# Side-chain replacements in a minibinder against a tRNA-binding domain

A site built mostly from loops, with exposed aromatic and aliphatic side chains beside acidic groups and open backbone, asks a binder to cover nonpolar surface without stranding polar atoms. Such a site was the target here, on the tRNA-binding domain of the phenylalanine–tRNA ligase beta subunit from Blochmanniella floridana. None of these binders was made or assayed; all structures and binding effects were computed.

Target sequence: SNKFYGIVIAKIIECQVHPSLADTWIMTVNSGGGNIINIITNNMNYNKNTKVVVANIGAILPNGNIIKQINIQGRKSEGVLCTFSMLGLNYYTQKGIIELPIDAPIGCNFY

Starting minibinder, 63 residues: SSSERFMAMLKAIYEQIEKLGGEEREKARKDNKLFLRGARPISRLAGKKEQADFIQSLIEKMS

Predicted structure:
Amino acid sequence: SNKFYGIVIAKIIECQVHPSLADTWIMTVNSGGGNIINIITNNMNYNKNTKVVVANIGAILPNGNIIKQINIQGRKSEGVLCTFSMLGLNYYTQKGIIELPIDAPIGCNFY
Amino acid sequence: SSSERFMAMLKAIYEQIEKLGGEEREKARKDNKLFLRGARPISRLAGKKEQADFIQSLIEKMS
């Protein structure tokens, strides 16, 4: 069984610039099973159809942290686009969110 | 291809970890093996045998 709940393979299906915050993007993400969520991120804007690792609300990261919904300027962020450092790879120098191969299966648990 | 880019990225991570020393490297190896364990079954489910075998080889090198 998987050790970490709620960390899943997902696909970015729409990207838009946040209307009022600098360097901020609103990602519409398909996290499997028809579950469409919005994620607010300060990471670089990523292309539509990019496969990513999402930690859903209630997800438990490898360091034990639990993901919660946050509100930024009246907008909900319903999860997190995982970086390598969030998954425990703190000495990795490449920046940005984890990008998975195009064939990665949406909705499958990552762990 | 996206698969080749992903494997190159995994190789780069491995190489950066192996440049560390002592307890820092051993902790980084442990964390990386946990990550790779997550990525390996996904490759098999997607039919990417070469990718899964590559990931397994990285795990073995850190064992």

Each design was derived from and compared with the working design, the best-ranked sequence up to that point.

Design 1. I42F enlarged a residue in binder helix 2 that lay against target Ile9, Pro105 and Phe110. The replacement was predicted to be neutral and was not kept. The ring also reached target Leu100, Pro101 and Ala104, but broader contact brought no evident advantage.

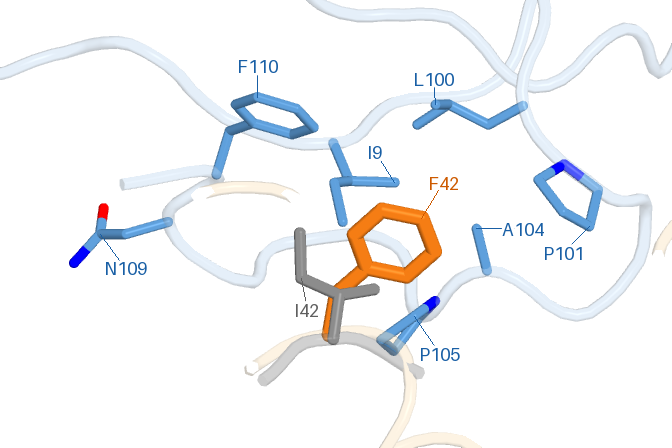
I42F, with the old side chain gray, the new one orange, and target residues including Ile9, Pro105 and Phe110 blue. Here and below, any dashes link polar atoms that lie close in one sampled model; the text follows the consensus of the predictions, so the two can differ.

Design 2. E24R and A46K put positive charges in helix 2, where the old residues grazed target Tyr91 and Asp103, respectively. The pair ranked far worse. The binder could not be placed reliably, so no contacts were available to explain the result.

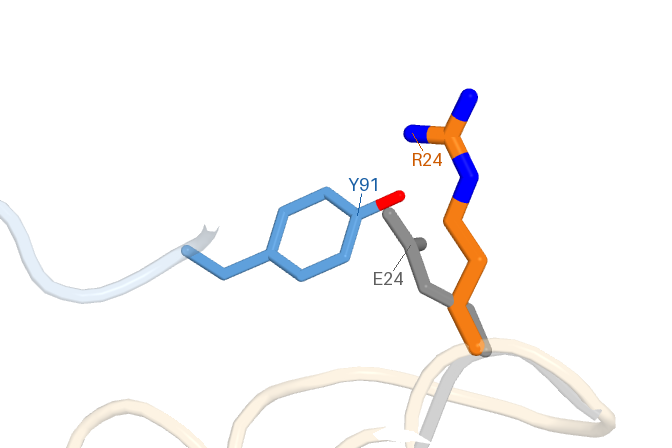
E24R near target Tyr91, with the variant laid onto the earlier design's pose.

Design 3. R5K and F6L altered helix 1, where binder Arg5 had no steady partner and Phe6 rested on target Leu100 and Pro101. The predicted effect was negative, and the binding geometry became uncertain. Loss of the aromatic ring was a plausible cause, although F6L was not examined alone.

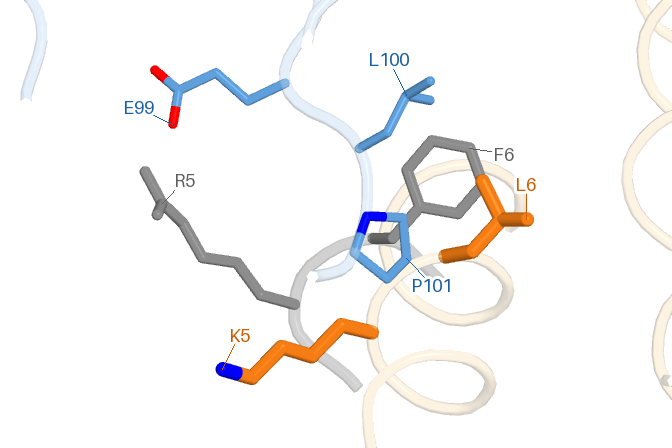
F6L and R5K beside target Glu99, Leu100 and Pro101.

Design 4. A12D replaced a helix 1 alanine that made no consistent contact with the target. It was predicted to be beneficial and entered the working design. The aspartate leaned against target Tyr92 and formed a hydrogen bond with it, probably adding a polar anchor to the surrounding nonpolar contacts.

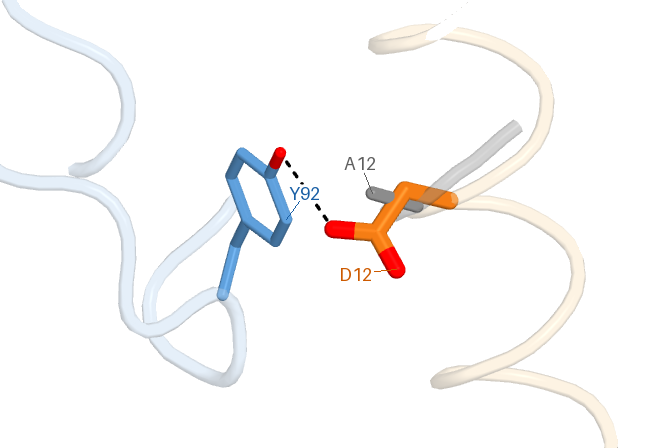
A12D beside target Tyr92.

Design 5. Q16E changed a helix 1 glutamine lying against target Tyr92, and K48N replaced a loop lysine salt-bridged to target Asp103. Together they were expected to enhance affinity, and both were carried forward. Binder Glu16 hydrogen-bonded to the backbone and side chain of target Thr93, while binder Leu45 gained contact with target Cys108. These gains may have outweighed the lost salt bridge.

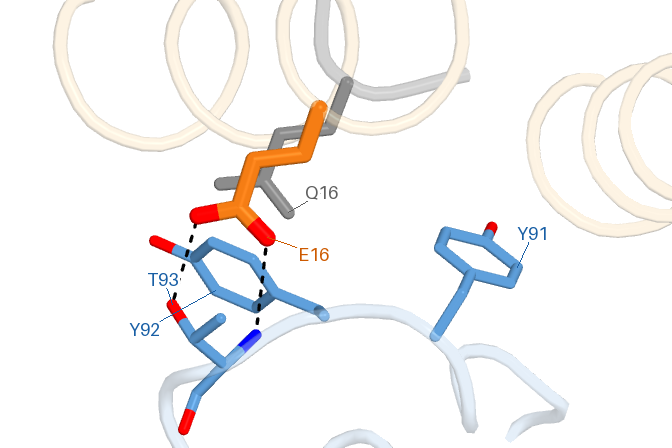
Q16E with target Tyr91, Tyr92 and Thr93.

Design 6. E16H replaced the glutamate bonded to target Thr93, and N32S shortened a helix 2 residue touching target Leu89. This design was predicted to bind more weakly. Histidine bonded to the backbone of target Tyr91 instead, serine scarcely reached the leucine, and binder Leu45 lost target Pro105 and Cys108. Any of these changes could have contributed.

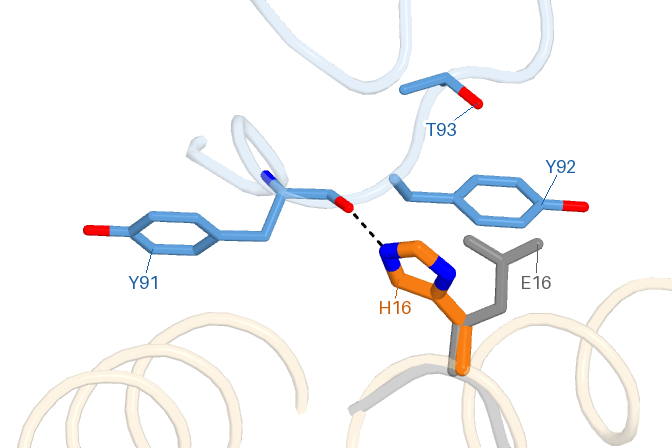
E16H with target Tyr91, Tyr92 and Thr93.

Design 7. D12T exchanged the aspartate hydrogen-bonded to target Tyr92 for a neutral, branched residue. The replacement was predicted to be deleterious. Threonine only brushed the tyrosine and, like the original alanine, made no hydrogen bond, which supported the inference that this bond mattered.

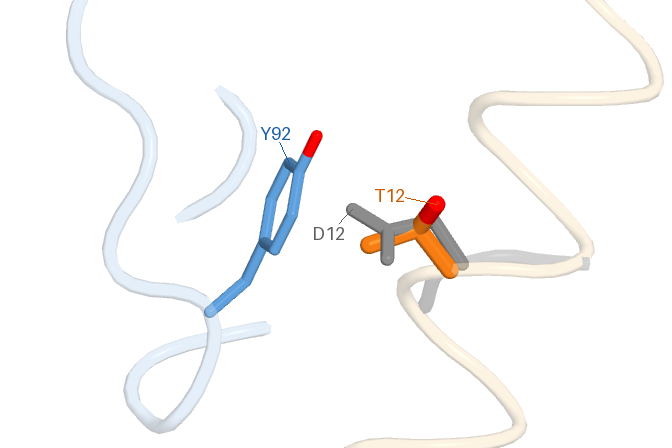
D12T beside target Tyr92.

Design 8. N32F and L34E changed helix 2, where the asparagine touched target Leu89 and the leucine met target Phe4 and Tyr111. The design ranked worse. Phenylalanine preserved the contact of its predecessor, but glutamate lost target Tyr111, and binder Asp12 lost its hydrogen bond. A carboxylate probably suited this aromatic patch poorly, though its effect was not isolated.

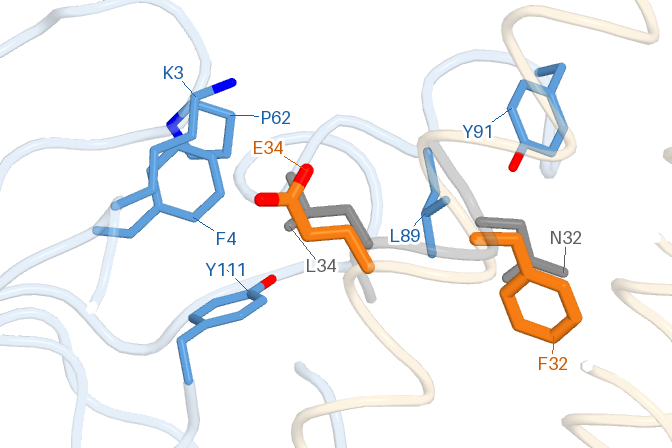
L34E and N32F near target Phe4, Pro62, Leu89 and Tyr111.

Design 9. S2N was combined with I42F. The serine contacted target Pro101 and bonded to the Ile102 backbone, while the isoleucine occupied the patch around target Ile9 and Phe110. Predicted binding was far weaker. Asparagine kept the backbone bond and the ring added target Pro101, so local contacts did not explain the decline. Farther away, binder Asp12 lost its bond to target Tyr92.

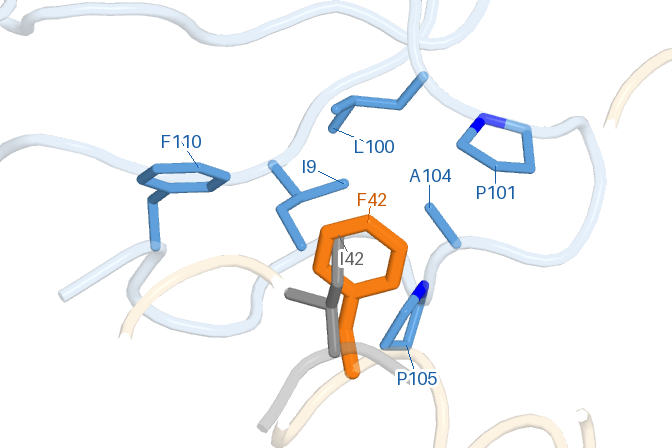
I42F among target Ile9, Leu100, Pro101, Ala104, Pro105 and Phe110.

Design 10. D12H replaced the hydrogen-bonding partner of target Tyr92, and L45E replaced a helix 2 leucine covering target Pro105 and Cys108. The predicted effect was strongly negative. Histidine touched the tyrosine without bonding, glutamate lost the cysteine, and binder Glu16 lost its bonds to target Thr93. Both weakened polar anchoring and charge on a nonpolar surface may have been costly.

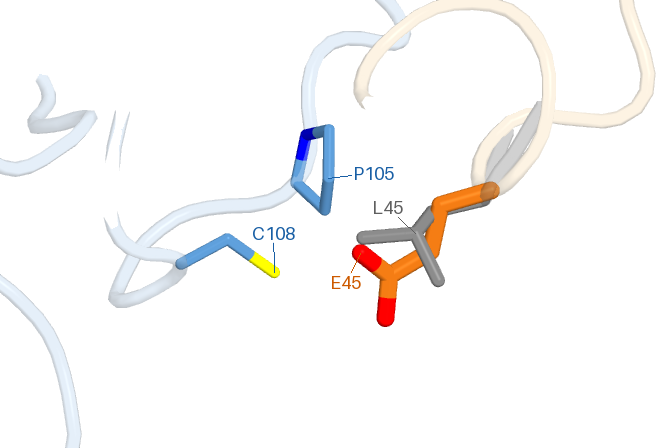
L45E beside target Pro105 and Cys108.

Design 11. P41K replaced a helix 2 proline with no steady target contact, and Q51R replaced a helix 3 glutamine that skimmed target Pro101. The pair ranked far better and joined the working design. Lysine lay along target Tyr111 and hydrogen-bonded to the backbone of target Asn109 and Tyr111. Arginine rested on target Pro101 and formed a salt bridge with target Asp103, which also gained a hydrogen bond from binder Asn48. Elsewhere, binder Arg5 paired with target Glu99. Removing proline may also have steadied the helix, but the contributions could not be separated.

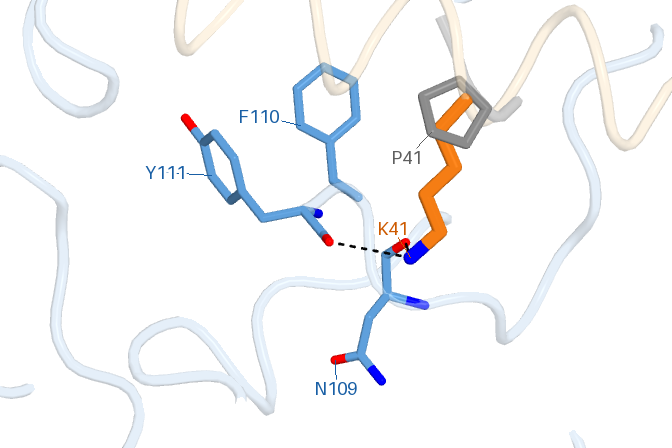
P41K with target Asn109, Phe110 and Tyr111.

Design 12. N32V and A46Y altered helix 2 residues that touched target Leu89 and Asp103, respectively. Expected affinity was essentially unchanged, and neither was retained. Each new side chain kept the same partner, suggesting some tolerance at these positions.

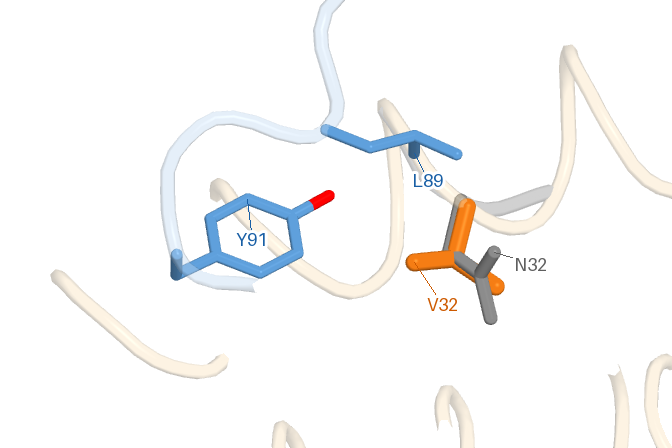
N32V near target Leu89 and Tyr91.

Design 13. G38L added a side chain where helix 2 passed close to target Phe110 with little contact. It was expected to reduce affinity. Leucine engaged target Phe110 and Tyr111, but contacts shifted elsewhere: binder Arg5 lost its salt bridge and binder Ile13 lost target Phe84. The added bulk may have changed how the helices sat on the site.

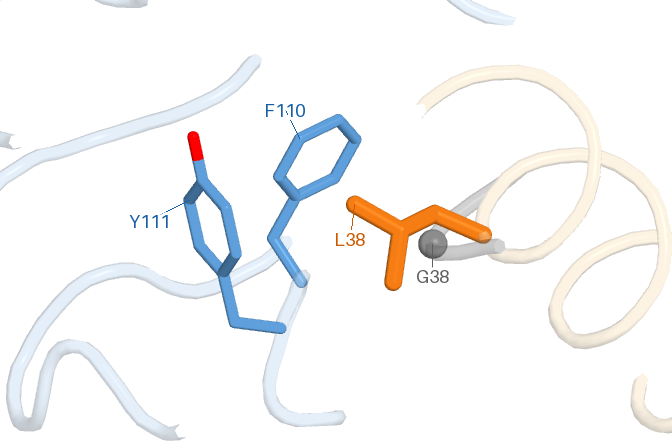
G38L beside target Phe110 and Tyr111.

Design 14. I13A trimmed a helix 1 residue touching target Phe84 and Tyr92, while I42F enlarged one touching target Ile9, Leu100 and Phe110. The combination ranked about the same and was set aside. Alanine retained only the tyrosine, whereas the ring added target Pro101, Ala104 and Pro105. Gains and losses may have cancelled, or both may have been small.

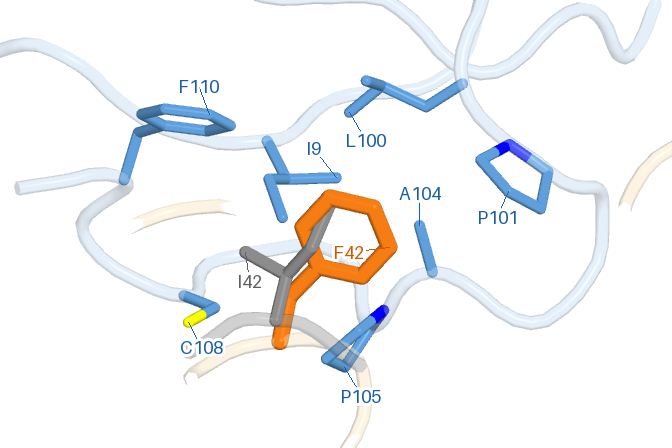
I42F with target residues including Ile9, Leu100, Pro105 and Phe110.

Design 15. S2V removed the hydroxyl of the serine bonded to the target Ile102 backbone, and L34M replaced the leucine against target Phe4, Pro62 and Tyr111. Weaker binding was predicted. Valine stayed in contact but made no hydrogen bond, and methionine missed the proline. Either loss might have accounted for the result.

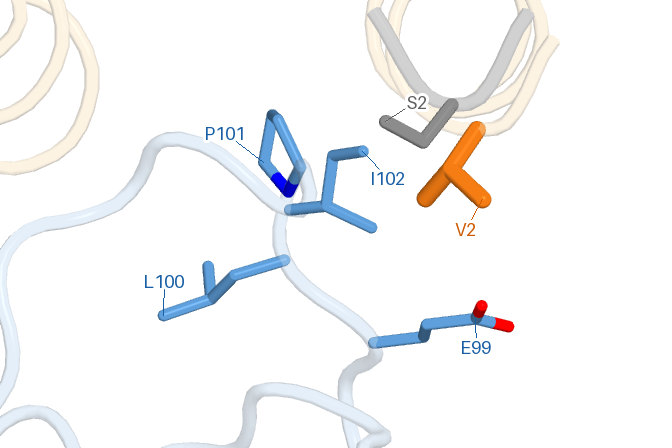
S2V near target Glu99, Leu100, Pro101 and Ile102.

Design 16. L20V shortened a binder loop residue resting on target Tyr91. The predicted effect was neutral, and the working design kept leucine. Valine still reached the ring, so a smaller aliphatic group apparently sufficed.

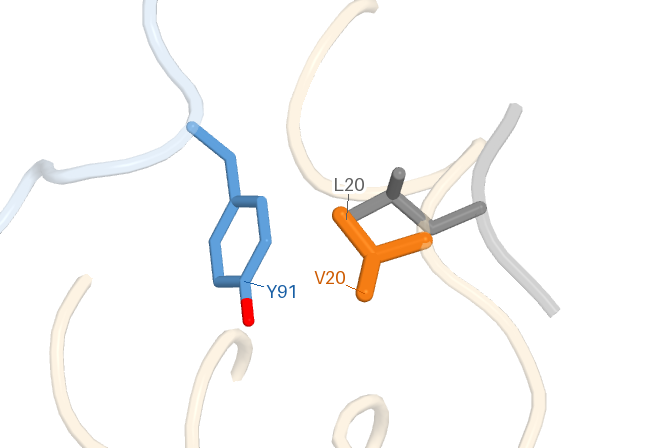
L20V beside target Tyr91.

Design 17. F35Y added a hydroxyl to the helix 2 ring seated among target Leu87, Leu89, Ile98 and Phe110, and K41E reversed the charge of the lysine bonded to the target backbone. The pair was predicted to be strongly deleterious. Tyrosine kept those neighbours and added target Phe84, but glutamate had no stable partner, probably because it could not donate hydrogen bonds to backbone carbonyls. Burying the hydroxyl may have imposed a further cost.

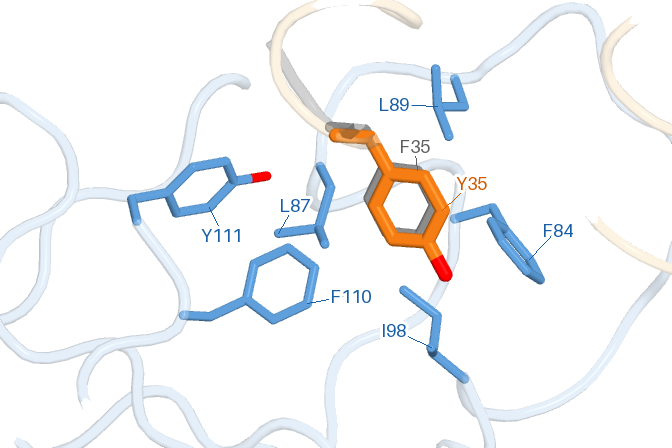
F35Y among target Phe84, Leu87, Leu89, Ile98 and Phe110.

Design 18. R29Y changed a helix 2 residue without a steady target partner, and N48K restored lysine where asparagine hydrogen-bonded to target Asp103. Predicted binding hardly moved, and neither was adopted. Tyrosine found no partner either, while lysine touched the aspartate without forming a salt bridge. The asparagine's bond therefore appeared dispensable.

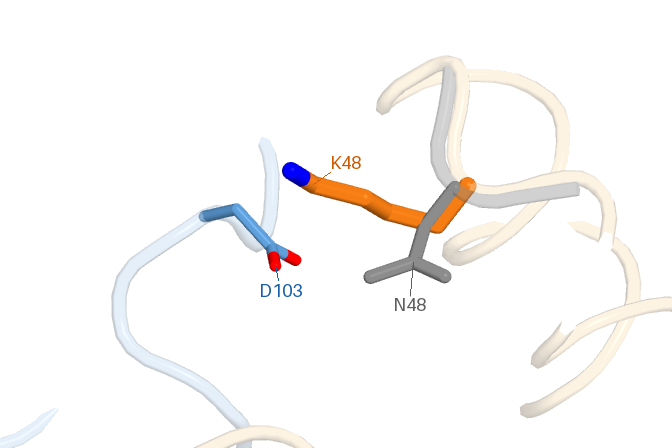
N48K beside target Asp103.

Design 19. K41D replaced the lysine bonded to target Asn109 and Tyr111, and I42F replaced its neighbour against target Ile9, Leu100 and Phe110. The design ranked far worse. The binder adopted a different pose, with aspartate bonding to target Tyr91 and Tyr92 and the ring moving toward target Phe4, Ile7 and Leu87. Since I42F alone had been neutral in an earlier background, the lysine replacement was the likelier cause.

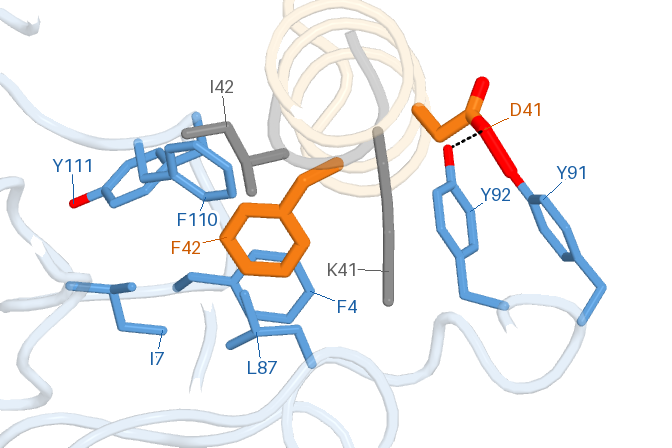
I42F and K41D near target Phe4, Leu87, Tyr91 and Tyr92, with the old binder laid onto the new pose.

Design 11 was the best overall. It carried A12D, Q16E, P41K, K48N and Q51R, ranked far better than the starting sequence, and had a confidently predicted interface.

Final sequence: SSSERFMAMLKDIYEEIEKLGGEEREKARKDNKLFLRGARKISRLAGNKERADFIQSLIEKMS

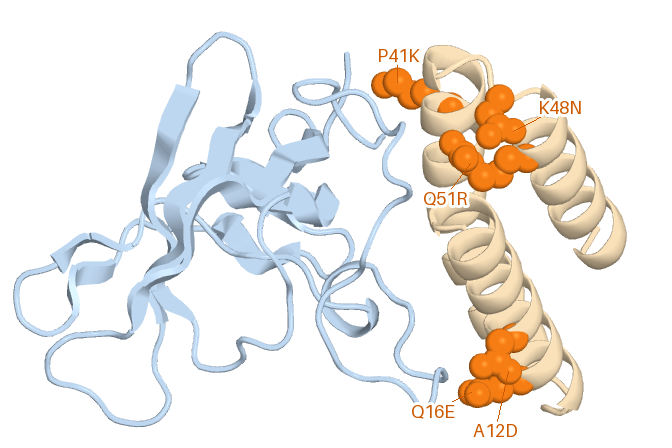
The final complex, with the target pale blue, the binder pale orange and side chains that differ from the start as orange spheres.

The predictions favored a nonpolar core bordered by specific polar contacts. Binder Phe6, Met9, Ile13, Phe35 and Ile42 covered the surface that included target Phe84, Leu87, Leu89, Leu100 and Phe110, and binder Leu34 and Leu45 extended that cover. Around it, the favored binder residues were Asp12 and Glu16 for hydrogen bonds to target Tyr92 and Thr93, Ser2 and Lys41 for bonds to the target backbone, and Arg51 opposite target Asp103. Of these polar choices, only Asp12 was isolated by single replacements.

Binder positions 20, 29, 32, 46 and 48 tolerated some variation, and a larger ring at 42 offered no predicted gain. The predictions disfavored bulk at binder position 38. They also went against paired replacements that put an acidic residue at 34, 41 or 45, or that removed binder Ser2 or Phe6.